# Antibody substitutions at a charged face of the penicillinase repressor

How does an antibody grip a surface whose side chains are already well served by water? This site on the penicillinase repressor from Faecalibaculum is largely helical and rich in charged and polar residues, so a binder must replace the hydrogen bonds to water that it displaces. All structures and binding effects described here come from computation rather than experiment.

Target sequence: MKKFTKKESQVMDILWCEGKPLTAREISDRISEMSVYSVQQVLSRLLEGNIIQVAGITHNRNAIARQYEPSMQEADYLASIANSRETCRLFAQNFVDAGASLEELNELEARIRTRIRELKDQSS

Starting antibody Fv: VH: QITLKESGPTLVKPTQTLTLTCTFSGFSKSEYVSGDSWIRQPPGKALEWLASILSSGPKYYNPSLKSRLTVTKDTSKNQVVLTMTNMDPVDTATYYCARQYADYLEYWGQGTLVTVSS VL: DIQMTQSPSSLSTSVGDRVTITCRASQDIADNLAWYQQKPGKAPKLLIYDADSLQSGVASRFSGSGSGTDFTFTISSLQPEDVATYFCQQGYGPPLTFGQGTKLEIK

Predicted structure:
Amino acid sequence: MKKFTKKESQVMDILWCEGKPLTAREISDRISEMSVYSVQQVLSRLLEGNIIQVAGITHNRNAIARQYEPSMQEADYLASIANSRETCRLFAQNFVDAGASLEELNELEARIRTRIRELKDQSS
Amino acid sequence: QITLKESGPTLVKPTQTLTLTCTFSGFSKSEYVSGDSWIRQPPGKALEWLASILSSGPKYYNPSLKSRLTVTKDTSKNQVVLTMTNMDPVDTATYYCARQYADYLEYWGQGTLVTVSS
Amino acid sequence: DIQMTQSPSSLSTSVGDRVTITCRASQDIADNLAWYQQKPGKAPKLLIYDADSLQSGVASRFSGSGSGTDFTFTISSLQPEDVATYFCQQGYGPPLTFGQGTKLEIK
């Protein structure tokens, strides 16, 4: 997967951080250097690439506006541009060693155990 | 590689309607674009943006020409069509189509000269 | 409408020289500026986008800088194949508008 351009990153950061669908105007309001027009152009490209999707339509004063949300999670994007398995392993190690809460560690452990079971159940 | 080619009449009489078609070809499935645009350049003069149609559907027109312009897209034929009504000799120009990424024009067609005269 | 004013309108210089072209927007456009090269009888070619980002496949002697209203395009060492007209274009909002162009020639 290709790295996002500067403008694509700015839009995706807003969408990932917000956690709810946003219109182009709402995204533009959060990015001082991008007009609604520039945001619309970036959204069109991200939509064509299936990076985002239309989540709904809202009535905004005198017009109908699409609401957008990510189709791709930030973690999936970051993993897709990582150059090596060692880089991915190092990110996971740093999260476990320094960043994760107890609750996050328990959730991660459960997911690891589930994945290990899945791999053991796969016979060829 | 994506290529663009404009087609349509090269000579139009005043008051007639101009219809230009931009046809896309190429092998890039991994390249995503914001949309497609039409631009014209009168001989020896600056470029003038006419219209854009985004891949997501919205259309934008130059306000000074909006009443005369219609842009449509046929994704099944890889075509974008520009219609410009009530042509006048001042509309003589080379007309380009271009593929748009964000707010800039990444790939351009070769252009077609349209002359408007009696 | 956002008006783009280029300077100079023409320029004649020698191979190997540094070339500088400026573009001024009638309002703040942040970094929404592109630079194009157009050779006679040919379509424009994108060189620089977002004011300072080099398009893929474009020679590294081309560069751009600026933000807001004042922008600069530079050729670090002019080559014979760089004879062309150069345009800036704002992408902040419709109508998209272009500078009048700078015709670059070699002495």

Residues are numbered sequentially along each chain, not by an antibody convention. Each variant is built on and compared with the current lead, the best design up to that point.

## Heavy-chain Y101W and A102G

Do heavy-chain Y101W and A102G leave binding unchanged? No, predicted binding goes down.

In CDR-H3, Y101 rests against target T5 and R45, while A102 grazes target Q41. The variant cannot be placed reliably on the target, so contacts cannot show whether the larger ring or the more flexible glycine is responsible.

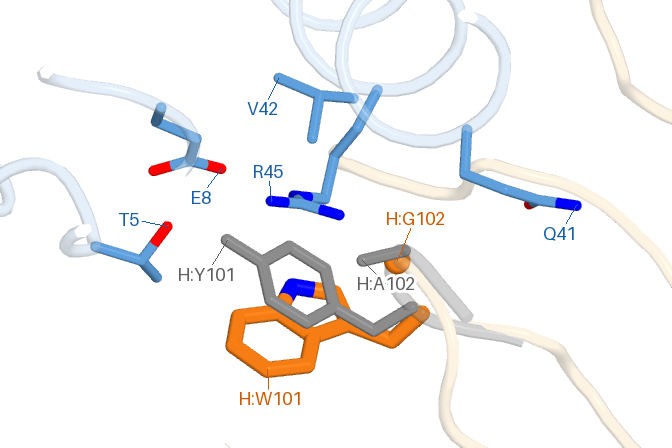
Heavy-chain Y101W and A102G near target T5, Q41 and R45, with old side chains gray, new ones orange and target residues blue. In every panel, a dashed line is a polar contact in that particular model; the discussion ignores those that don't recur across predictions.

## Heavy-chain Q100A and A102N

Do heavy-chain Q100A and A102N reduce affinity for the target? No, predicted affinity increases, and this variant becomes the current lead.

Alanine gives up the glutamine's hydrogen bond to target Y37, while asparagine reaches target V42. Elsewhere, the backbone of light-chain Y92 gains a hydrogen bond to target S38, and heavy-chain Y32 loses its packing against target R45. Redistributing bulk within CDR-H3 may improve the fit, but neither substitution can be credited alone.

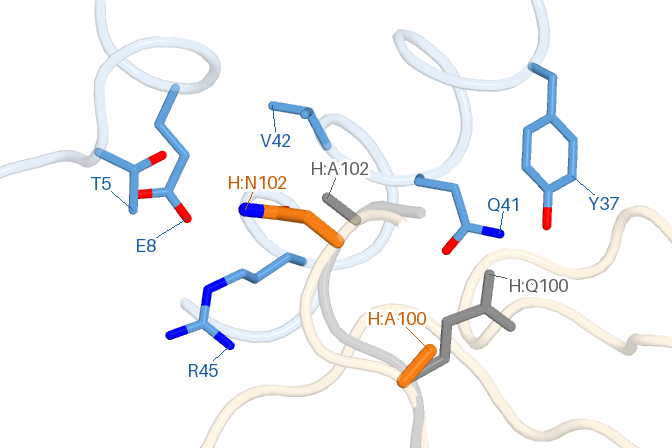
Heavy-chain Q100A and A102N near target Y37, Q41 and V42.

## Heavy-chain S34L

With heavy-chain S34L, would the binder hold the target more firmly? No, it is predicted to hold far less firmly.

This CDR-H1 serine lies against target Q41 and hydrogen-bonds to its backbone. Leucine has no hydroxyl and may be too bulky so close to the helix, though there is no dependable model of the complex to confirm this.

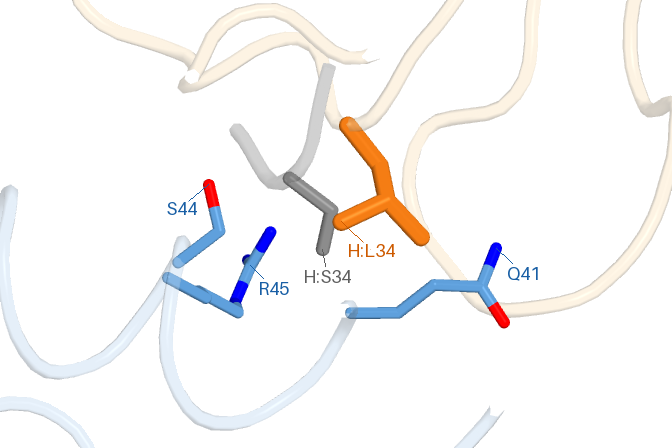
Heavy-chain S34L beside target Q41, S44 and R45.

## Heavy-chain S56D

Assume heavy-chain S56D is introduced. Is binding predicted to drop? No, it is predicted to rise, and the substitution joins the current lead.

Like serine, this CDR-H2 aspartate hydrogen-bonds to target S44. It also touches target L47 and forms a salt bridge with target R66, where serine offers a backbone hydrogen bond. Charge pairing plausibly helps, as may a rearrangement around target R45, which gains hydrogen bonds from heavy-chain S34 and the heavy-chain N102 backbone while losing one from the heavy-chain Y32 backbone.

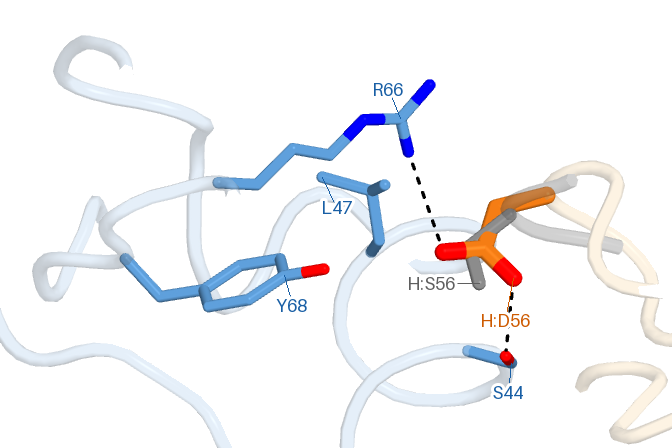
Heavy-chain S56D among target S44, L47 and R66.

## Heavy-chain S55N and D103L

Do heavy-chain S55N and D103L leave binding unchanged? No, predicted binding falls sharply.

In CDR-H2, position 55 trades a hydrogen bond to the target S44 backbone for one to target E48. In CDR-H3, D103 pairs with target K7 in the starting design but with target R45 in the current lead. Leucine contacts target K7, S38 and Q41 instead, and R45 loses both the salt bridge and its hydrogen bonds from heavy-chain S34 and N102. Stripping the arginine of partners probably accounts for part of the fall.

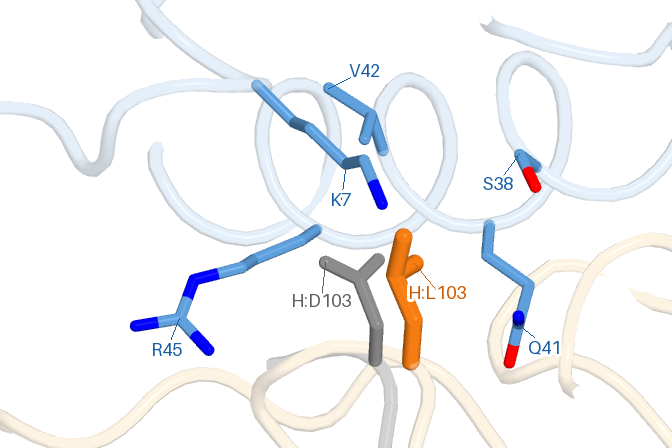
Heavy-chain D103L near target K7, S38, Q41 and R45.

## Heavy-chain D103T

Does heavy-chain D103T reduce affinity? Yes, computed affinity decreases.

Threonine is polar but uncharged, and only brushes target Q41. The salt bridge and the same two hydrogen bonds to target R45 disappear, suggesting that a hydroxyl cannot stand in for the carboxylate.

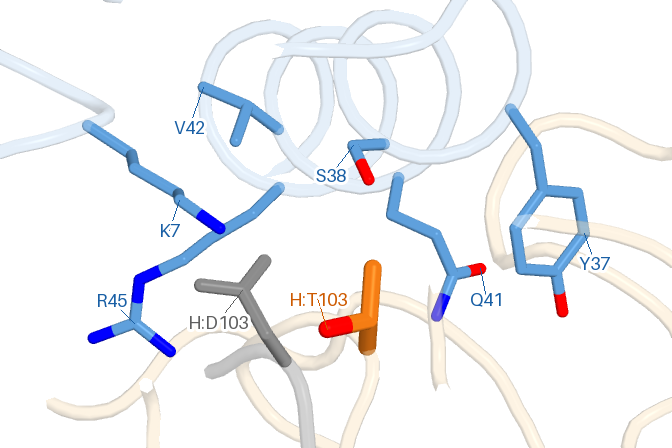
Heavy-chain D103T near target Q41 and R45.

## Heavy-chain S34Q

Would heavy-chain S34Q give a firmer hold on the target? No, the modelled hold is weaker.

Glutamine hydrogen-bonds to both the side chain and backbone of target Q41 and lies against target R45. However, R45 loses its hydrogen bonds from the serine and the heavy-chain N102 backbone. Together with the leucine result, this suggests that position 34 suits a small side chain.

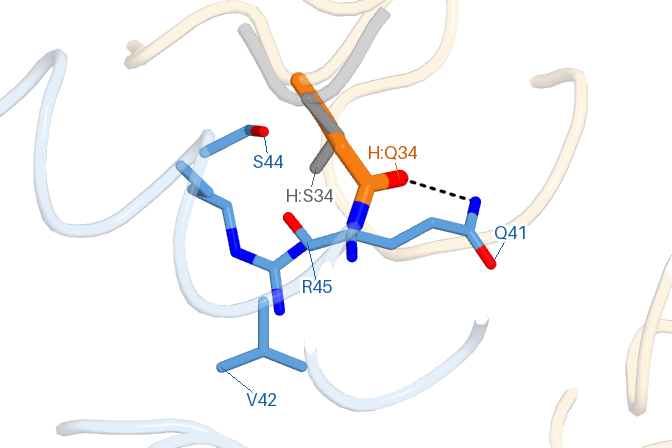
Heavy-chain S34Q beside target Q41 and R45.

## Heavy-chain D56S and D103L

Suppose heavy-chain D56S and D103L are introduced. Is binding predicted to drop? Yes, it is.

Serine keeps a hydrogen bond to target S44 but gives up the salt bridge to target R66. Leucine sits against target K7, Q41 and V42, and the polar network around target R45 is lost again. Two arginines thus lose acidic partners, which a new salt bridge from light-chain D31 to target K7 apparently cannot offset.

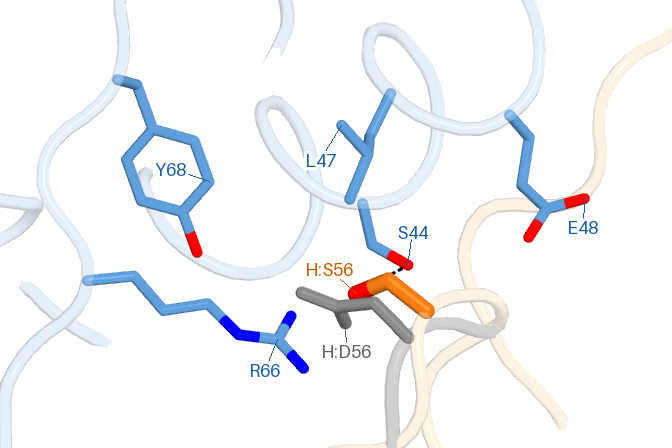
Heavy-chain D56S among target S44, L47 and R66.

## Heavy-chain D103G

Does heavy-chain D103G leave binding unchanged? No, computed binding goes down.

Glycine makes only glancing contact with target Q41 and R45, and the arginine again loses its salt bridge and two hydrogen bonds. Since glycine adds no bulk, the missing charge is a likelier common cause than crowding in the leucine, threonine and glycine variants.

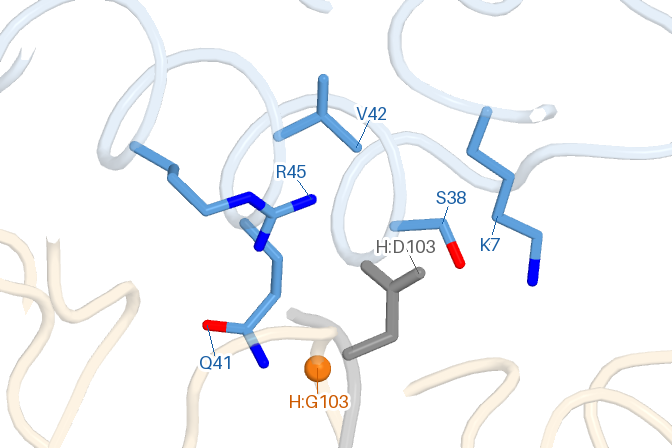
Heavy-chain D103G near target Q41 and R45.

## Heavy-chain Y60L and light-chain N32I

Do heavy-chain Y60L and light-chain N32I reduce affinity? Yes, predicted affinity decreases greatly.

The CDR-H2 tyrosine leans on target Y37, and the CDR-L1 asparagine hydrogen-bonds to target K7 and the target E33 backbone. Their aliphatic replacements offer neither a ring nor side-chain hydrogen bonds. With no trustworthy bound structure, the loss cannot be assigned to either.

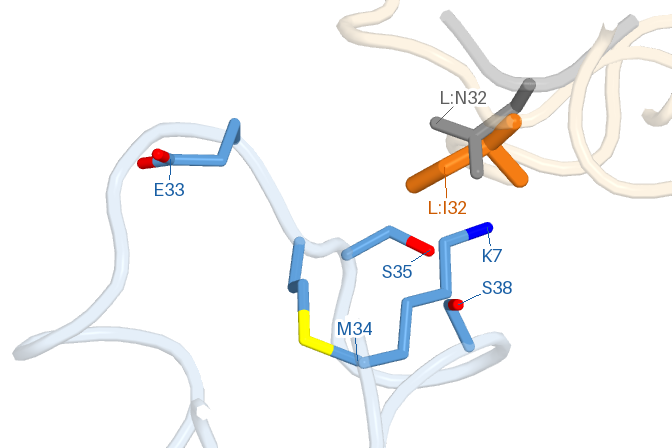
Light-chain N32I near target K7, E33 and M34.

## Heavy-chain Y101L and light-chain G93E

With heavy-chain Y101L and light-chain G93E, would the binder hold on more firmly? Yes, it is predicted to, and both substitutions enter the current lead.

By now heavy-chain position 101 only skims target R45, whether tyrosine or leucine. The new CDR-L3 glutamate lightly touches target S35 and Y37, little more than glycine does. These direct contacts do not explain the gain. It may be indirect, since heavy-chain S34 regains its hydrogen bond to the target Q41 backbone and light-chain Y92 settles against target M34.

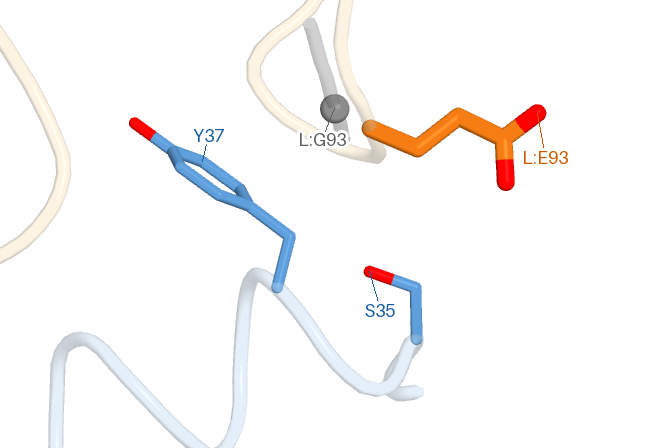
Light-chain G93E beside target S35 and Y37.

## Heavy-chain A100H and light-chain G91Y

Assume heavy-chain A100H and light-chain G91Y are introduced. Is binding expected to drop? Yes, the prediction is for weaker binding.

Histidine adds a hydrogen bond to target Q41, while the CDR-L3 tyrosine scarcely meets target K7 and Y37. Light-chain D50 loses its salt bridge to target K7, and heavy-chain D56 and N102 lose backbone hydrogen bonds to target R66 and R45, respectively. The added bulk may disturb more than it contributes.

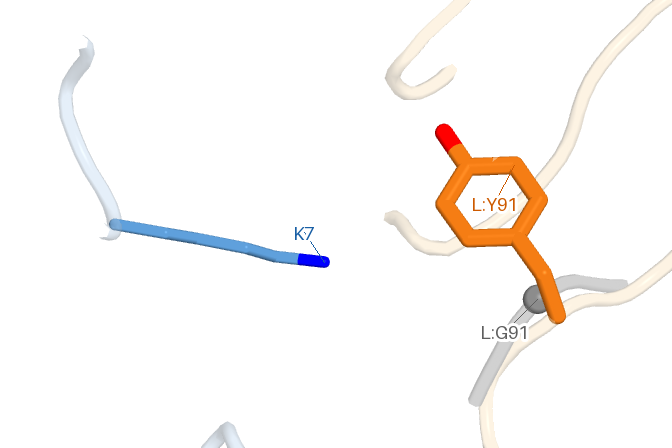
Light-chain G91Y near target K7.

## Heavy-chain D56G and Y60H

Do heavy-chain D56G and Y60H leave binding unchanged? Yes, predicted binding is about the same, so the current lead stays.

Glycine loses the salt bridge to target R66, but its backbone hydrogen-bonds to target S44 and R66. Histidine keeps a ring against target Y37 and adds a hydrogen bond to target Q40, while heavy-chain L54 also reaches Y37. Gains and losses within CDR-H2 may cancel.

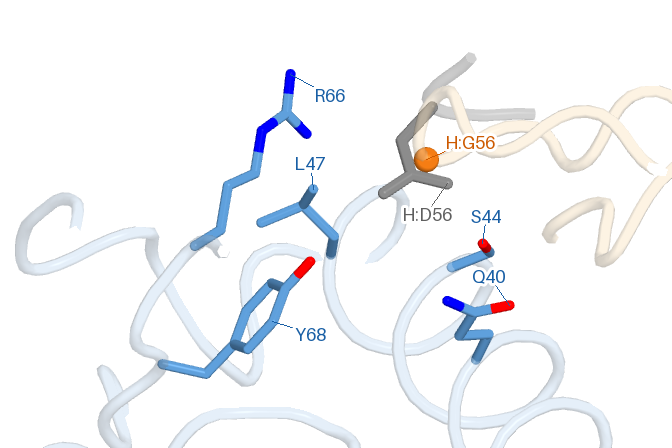
Heavy-chain D56G among target S44, L47 and R66.

## Heavy-chain Y32H and D103E

Do heavy-chain Y32H and D103E reduce affinity? Yes, modelled affinity decreases.

The CDR-H1 histidine covers target R45, E48 and G49 as tyrosine does. Glutamate retains the salt bridge to target R45 and also touches target K7. Apart from light-chain Y92 leaving target M34, the contacts offer little explanation. The smaller ring or the longer acid may fit less well.

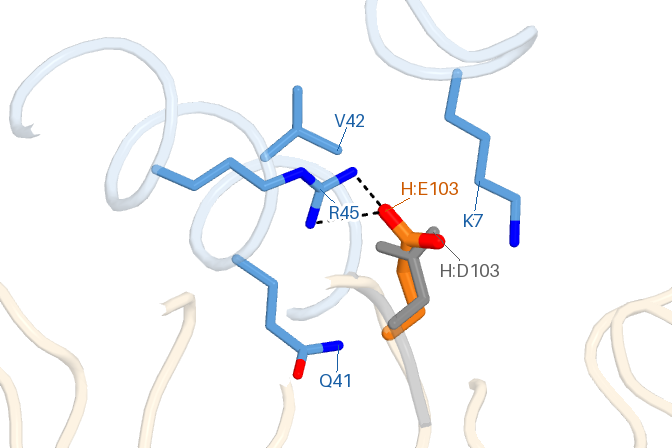
Heavy-chain D103E near target K7 and R45.

## Light-chain N32W

Would light-chain N32W tighten the hold on the target? No, the predicted hold is about as firm as before, and the substitution is not kept.

Tryptophan preserves the hydrogen bond to the target E33 backbone and exchanges the one to target K7 for packing against target K7, M34 and S38. Light-chain D31 gains a salt bridge to K7, but heavy-chain S34 and L54 lose contacts with target Q41, perhaps evening the balance.

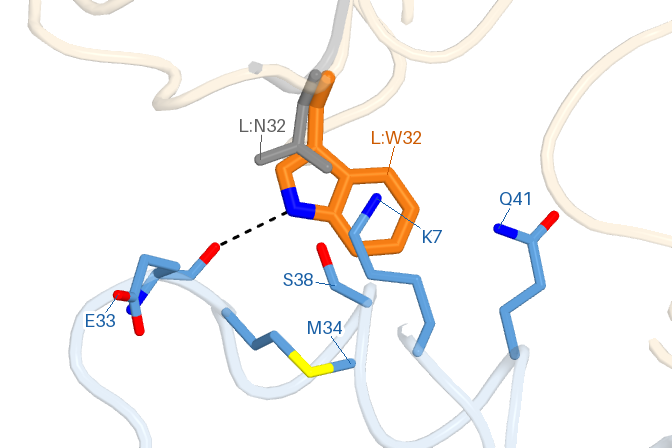
Light-chain N32W near target K7, E33, M34 and S38.

## What the target wants from a binder

The best design carries heavy-chain S56D, Q100A, Y101L and A102N with light-chain G93E. It is predicted to bind far better than the starting design, and its interface is modelled with moderate confidence.

Its sequence: VH: QITLKESGPTLVKPTQTLTLTCTFSGFSKSEYVSGDSWIRQPPGKALEWLASILSDGPKYYNPSLKSRLTVTKDTSKNQVVLTMTNMDPVDTATYYCARALNDYLEYWGQGTLVTVSS VL: DIQMTQSPSSLSTSVGDRVTITCRASQDIADNLAWYQQKPGKAPKLLIYDADSLQSGVASRFSGSGSGTDFTFTISSLQPEDVATYFCQQGYEPPLTFGQGTKLEIK

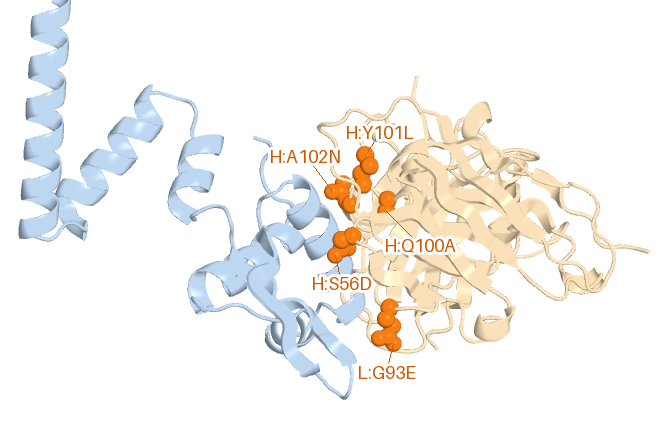
The whole final complex, with the target pale blue, the binder pale orange and side chains that differ from the start as orange spheres.

The predictions favor acids facing the target's basic residues. The clearest case is heavy-chain D103 at target R45, supported by a small hydrogen-bonding serine at heavy-chain 34 and the backbone of heavy-chain N102. Aspartate also improves on serine at heavy-chain 56, opposite target R66, although glycine is tolerated there alongside heavy-chain Y60H. Light-chain D31 and D50 pair with target K6 and K7.

Around these charges, the modelled interface uses rings: heavy-chain Y32 over target R45 and E48, heavy-chain Y60 against target Y37, and light-chain Y92 against target M34 and S35. Light-chain 32 accepts asparagine or tryptophan, both able to donate a hydrogen bond to the target E33 backbone.

The predictions argue against neutralizing heavy-chain D103 or enlarging heavy-chain S34. On the less direct evidence of paired substitutions, they also disfavor adding rings at heavy-chain 100 and light-chain 91 together, or making both heavy-chain 60 and light-chain 32 aliphatic.